Engineer: The target is the protein-export chaperone SecB from Porphyromonas: MAGQGKAATFTLKSYRFLQVSMDFEAQEGATLSVSFDPYGEYSKATGEYKLRLITRVSSEEKEFISTTLQVVFGFTEPIELSEIPDYFYPNCMAIVFPYVRSFLSTLSLQANVPPIILPIINFSDLQGLLKRNTKEVE

The starting antibody Fv, with its heavy chain (HC) and light chain (LC) each numbered sequentially, is: VH: QVQLVQSGAEVKKPGASVKVSCKASGYNFLSYVINWVRQAPGQGLEWMGEILPLDGNTYYDEKFQGRVTMTRDTSISTAYMELSRLRSDDTAVYYCARTGFGSGMALAYWGQGTTVTVSS VL: DIQMTQSPSFLSASVGDRVTITCRASQSVSSFLAWYQQKPEKAPKRLIYKASTLSSGVPSRFSGSGSGTEFTLTISSLQPEDFATYYCQQQYYLPGTFGQGTKLEIK

Analyst: All structures, and the effect of every edit, are computed predictions rather than measurements.

Engineer: What does HC Ser31 to Thr do in CDR-H1?

Analyst: The starting design has no reliable placement on SecB, so the serine's contacts are unknown. The mutant ranks higher and becomes the incumbent. The threonine rests against SecB Ile54 and hydrogen-bonds to SecB Arg56 through both backbone and side chain. It keeps a hydroxyl while adding a methyl group, which probably suits this mix of nonpolar and charged strand residues.

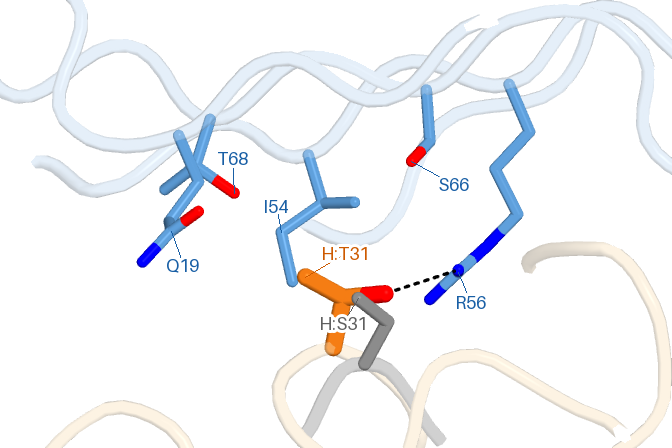
HC Ser31 to Thr near SecB Ile54 and Arg56, with the old side chain gray, the new one orange and target residues blue. These views use one predicted model apiece and draw its polar contacts as dashes; the text counts only contacts that most of the models share.

Engineer: How about LC Leu94 to Pro, in CDR-L3?

Analyst: The leucine lies against Arg132 on a SecB helix. The predicted effect is neutral, so leucine stays. Proline touches the same arginine, which may be all this position needs to do. Elsewhere, backbone hydrogen bonds to SecB Ser35 and Phe36 give way to one with SecB Ser58 and to contacts with SecB Glu60.

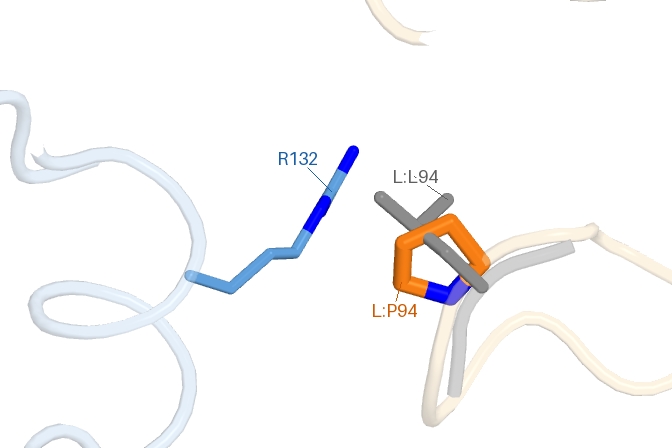
LC Leu94 to Pro beside SecB Arg132, with the old binder laid onto the new pose.

Engineer: And LC Phe32 to Ile, in CDR-L1?

Analyst: The ring sits against SecB Leu126 and Leu129. This mutant ranks about level with the incumbent and is not kept. The smaller isoleucine makes no consistent contact with the target, suggesting that the ring's hydrophobic contact contributes little.

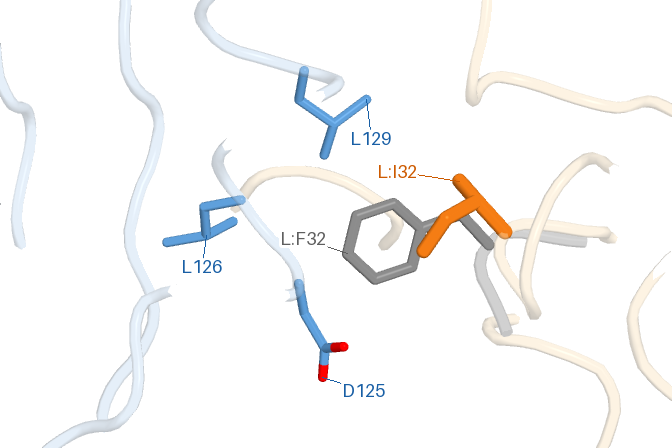
LC Phe32 to Ile with SecB Asp125, Leu126 and Leu129.

Engineer: What happens with HC Ser103 to Thr, in CDR-H3?

Analyst: The serine hydrogen-bonds to the backbone of SecB Phe36 and to SecB Asp37, and touches SecB Leu129. The ranking hardly moves, and serine remains. Threonine holds on to the leucine but loses the hydrogen bonds, so those appear dispensable.

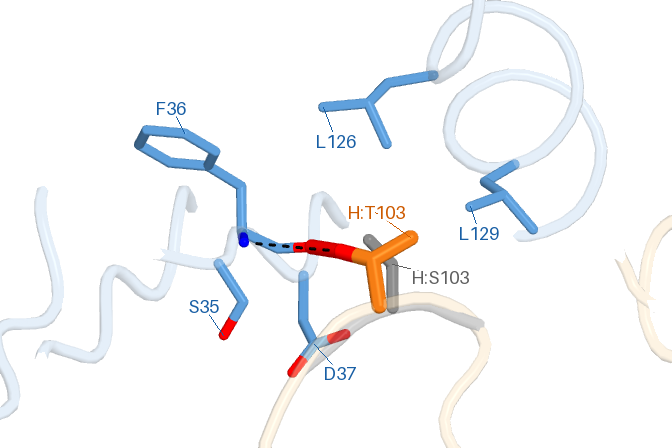
HC Ser103 to Thr near SecB Phe36, Asp37 and Leu129.

Engineer: What about HC Leu52 to Glu, in CDR-H2?

Analyst: The leucine leans on Tyr39 in a SecB strand. The predicted effect is strongly negative, so the incumbent stands. The antibody can no longer be placed on the target with confidence. A likely reason is that a carboxylate is costly to strip of water and makes a poor substitute for a hydrocarbon against an aromatic ring.

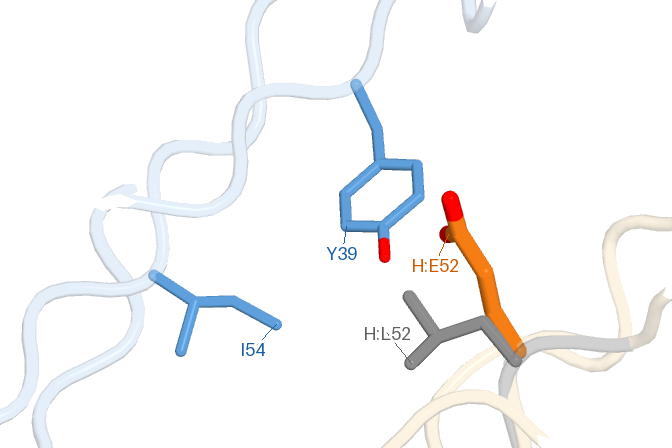
HC Leu52 to Glu, laid onto the earlier design's pose, with SecB Tyr39 and Ile54.

Engineer: In the same loop, how does HC Glu50 to Gln fare?

Analyst: The glutamate forms a salt bridge with SecB Arg132. The mutant ranks about the same, and glutamate is retained. Neutral glutamine has no lasting target contact, while HC Tyr32 gains a hydrogen bond to SecB Arg56 and LC Arg46 a salt bridge with SecB Glu61. Either those compensate, or the original bridge is worth little.

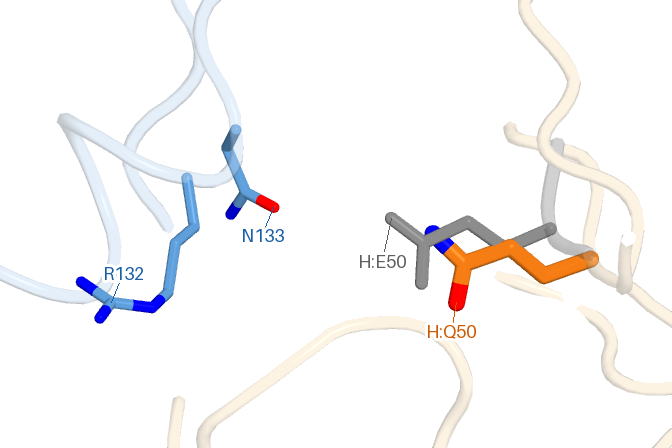
HC Glu50 to Gln beside SecB Arg132 and Asn133.

Engineer: What comes of LC Tyr92 to Phe, in CDR-L3?

Analyst: The tyrosine lies over Gly128 on a SecB helix. This one ranks lower and is dropped. Although only a hydroxyl is removed, the predicted pose becomes uncertain. The polar tip may matter, but it has no identified hydrogen bond to the target, so the contacts do not explain the loss.

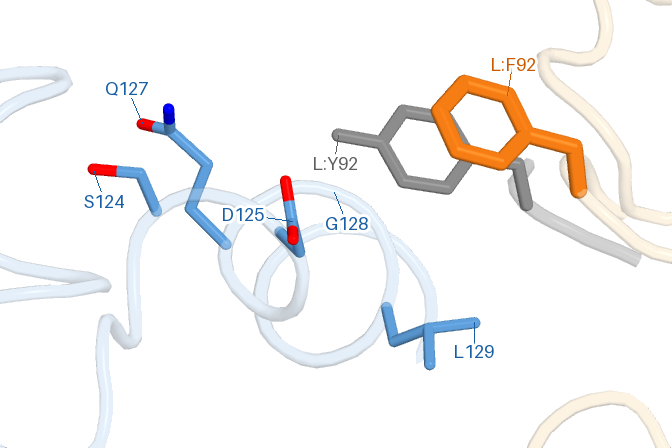
LC Tyr92 to Phe near SecB Asp125, Gly128 and Leu129.

Engineer: And LC Ser56 to Asn, in CDR-L2?

Analyst: The serine only grazes SecB Glu60 and Glu61. There is no appreciable predicted effect, so the incumbent is unchanged. Asparagine brushes the same pair, as might be expected of a polar swap at the rim. HC Tyr32 stops resting on SecB Glu63, and LC Tyr92 on SecB Gly128, without evident cost.

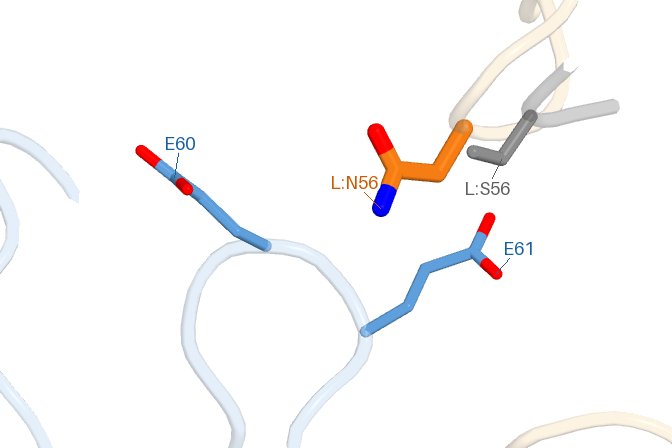
LC Ser56 to Asn with SecB Glu60 and Glu61.

Engineer: What does LC Ser30 to Thr do in CDR-L1?

Analyst: That serine has a glancing contact with SecB Asp125. The mutant ranks alongside the incumbent and is set aside. Threonine finds no regular partner, so its extra methyl probably has nothing to settle against.

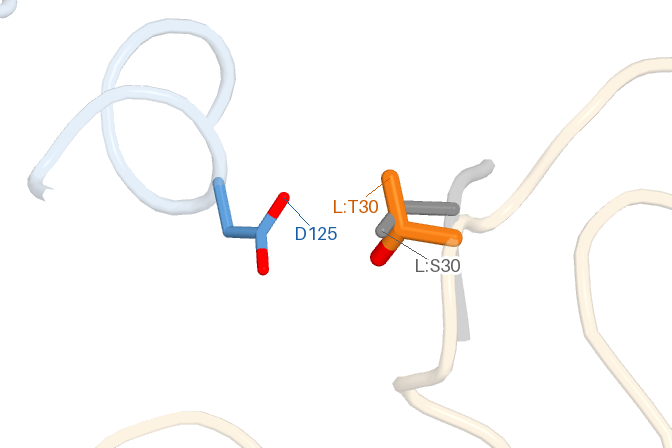
LC Ser30 to Thr near SecB Asp125.

Engineer: How about HC Phe101 to Ile, in CDR-H3?

Analyst: The phenylalanine contacts SecB Ser58, Glu61, Lys62 and Glu63, and its backbone hydrogen-bonds to SecB Ser35. The predicted effect is positive, making this the incumbent. Isoleucine fits against the same four residues and adds SecB Arg56, although the bond to SecB Ser35 goes, as does the backbone pairing of HC Ser103 with SecB Phe36. A compact, branched side chain may nestle among the hydrocarbon stems of these charged residues better than a flat ring.

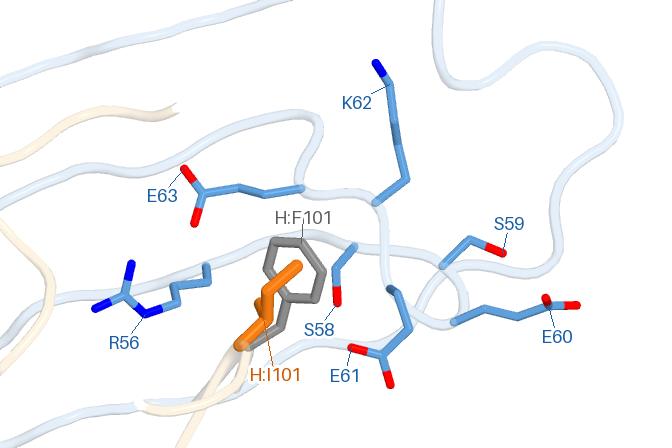
HC Phe101 to Ile among SecB Arg56, Ser58, Glu61, Lys62 and Glu63.

Engineer: And at the adjacent position, HC Gly102 to Ala?

Analyst: The glycine skims SecB Ser35, Asp37 and Arg56. The ranking is essentially unchanged, so glycine stays. Alanine still skims the first two, while HC Ile101 gains a backbone hydrogen bond to SecB Arg56 and loses touch with SecB Lys62. There seems to be room for a methyl but no reward for it.

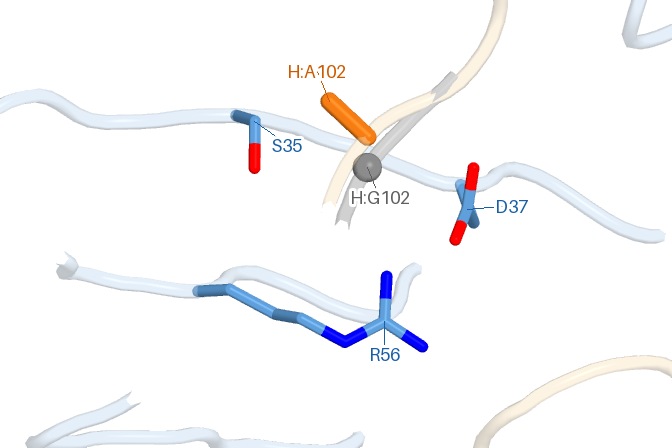
HC Gly102 to Ala with SecB Ser35, Asp37 and Arg56.

Engineer: What about HC Ala108 to Leu, further along CDR-H3?

Analyst: The alanine has no consistent contact with SecB. With leucine the design ranks higher, and it takes over as incumbent. The longer side chain reaches Glu61 in a SecB loop, and that glutamate also gains a salt bridge with HC Arg98 and a hydrogen bond from the HC Ile101 backbone. Elsewhere, the HC Thr58 backbone bonds to SecB Lys135, while HC Glu50 loses its bridge to SecB Arg132 and LC Phe32 leaves SecB Leu129. Leucine plausibly helps seat the target's loop among several partners.

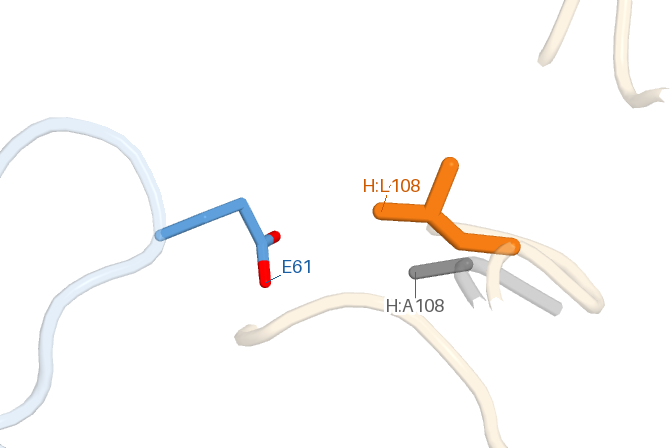
HC Ala108 to Leu beside SecB Glu61.

Engineer: How does LC Tyr93 to His fare, in CDR-L3?

Analyst: The tyrosine makes only faint contact with SecB Arg132. The predicted effect is positive, and the edit joins the incumbent. Histidine itself has no persistent target contact, but HC Glu50 regains its bridge to SecB Arg132, and HC Met105 settles against SecB Leu129 and Arg132. Some contacts with SecB Thr68, Arg52 and Glu61 are lost. The benefit looks indirect, perhaps because a smaller ring lets nearby residues close in on the target helix.

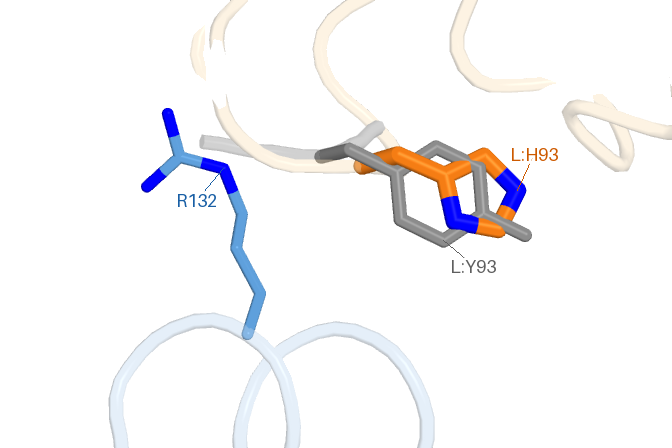
LC Tyr93 to His near SecB Arg132.

Engineer: What happens with HC Asp55 to Pro, in CDR-H2?

Analyst: The aspartate forms a salt bridge with SecB Arg52, while sitting near the like charge of SecB Glu41. The mutant ranks far lower and is discarded. Proline touches the arginine but cannot pair with its charge. HC Thr58 also loses its bond to SecB Lys135, and HC Met105 comes off the target helix. The missing bridge, proline's constraint on the loop backbone, or both probably outweigh any relief from repulsion.

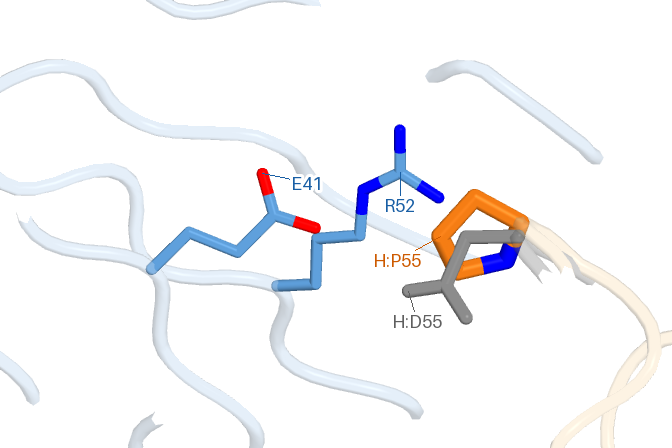
HC Asp55 to Pro with SecB Glu41 and Arg52.

Engineer: And HC Tyr32 to Leu, in CDR-H1?

Analyst: The tyrosine lies against SecB Arg56 and Glu63 and hydrogen-bonds to both. Here the predicted effect is negative, so tyrosine stays. Leucine touches only the arginine and makes neither bond. HC Ile101 also loses SecB Ser58 and Glu63, and HC Met105 loses SecB Leu129. This charged patch appears to prefer a ring with a polar tip to a plain hydrocarbon.

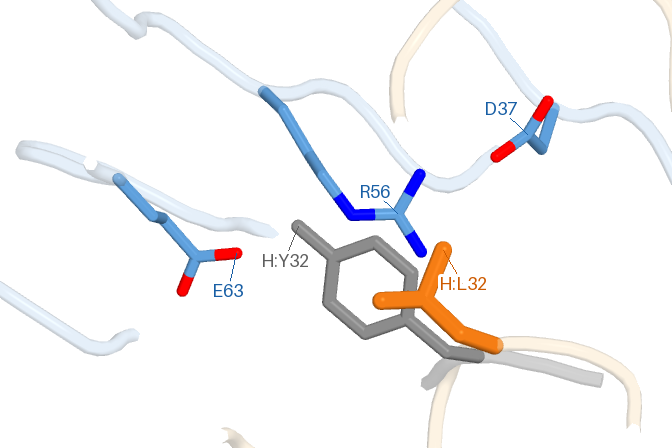
HC Tyr32 to Leu near SecB Asp37, Arg56 and Glu63.

Engineer: What does HC Gly100 to Arg do in CDR-H3?

Analyst: The glycine just brushes SecB Glu61. The mutant ranks much lower, leaving the incumbent in place. The new arginine hydrogen-bonds to SecB Ser58 but presses against the positive SecB Arg56, and the antibody shifts on the target. CDR-H3 finds new contacts, while HC Val33 loses SecB Tyr39, HC Thr58 loses SecB Lys135, and HC Arg98 loses its bridge to SecB Glu61. Bulk, repulsion and lost glycine flexibility could each contribute.

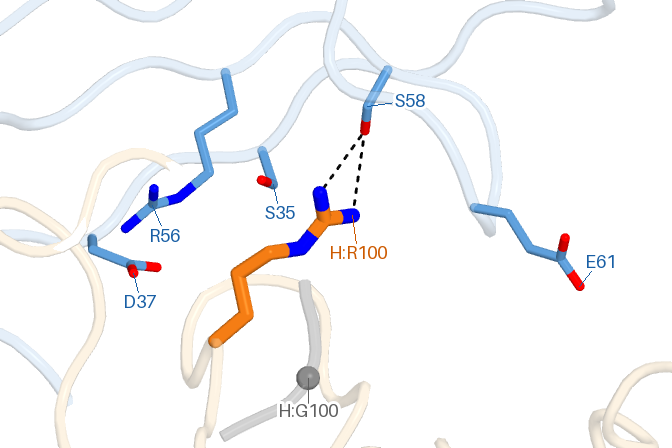
HC Gly100 to Arg with SecB Arg56, Ser58 and Glu61.

Engineer: Which design is best overall?

Analyst: The one combining HC Ser31 to Thr, HC Phe101 to Ile, HC Ala108 to Leu and LC Tyr93 to His. It ranks far higher than the start, and its interface is confidently predicted. Its sequence is: VH: QVQLVQSGAEVKKPGASVKVSCKASGYNFLTYVINWVRQAPGQGLEWMGEILPLDGNTYYDEKFQGRVTMTRDTSISTAYMELSRLRSDDTAVYYCARTGIGSGMALLYWGQGTTVTVSS VL: DIQMTQSPSFLSASVGDRVTITCRASQSVSSFLAWYQQKPEKAPKRLIYKASTLSSGVPSRFSGSGSGTEFTLTISSLQPEDFATYYCQQQYHLPGTFGQGTKLEIK

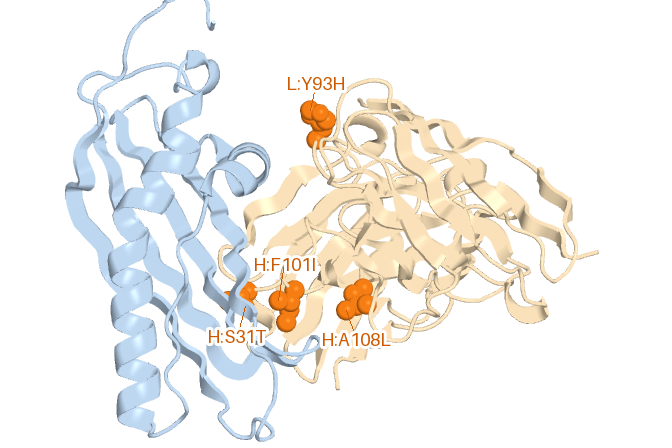
The whole final complex, with SecB pale blue, the binder pale orange and side chains that differ from the start as orange spheres.

Engineer: So what does this target want from a binder?

Analyst: On the strands and loop spanning SecB Ile54 to Glu63, the predictions favor close packing combined with hydrogen bonds. That means threonine at HC 31, tyrosine at HC 32, isoleucine at HC 101 and leucine at HC 108. HC Arg98 and LC Arg46 pair with SecB Glu61, though neither is tested by an edit. In CDR-H2, the predictions favor a hydrophobic HC Leu52 against SecB Tyr39 and an acidic HC Asp55 facing SecB Arg52.

Along the helix bearing SecB Gly128, Leu129 and Arg132, they favor tyrosine at LC 92 and histidine at LC 93, the latter apparently acting indirectly. The substitutions tried at LC 30, 32, 56 and 94 and at HC 50, 102 and 103 make little difference, even where a contact disappears.

The changes to avoid, by these predictions, are a negative charge at HC 52, proline at HC 55, a bulky positive residue in place of HC Gly100, and nonpolar replacements for HC Tyr32 or LC Tyr92.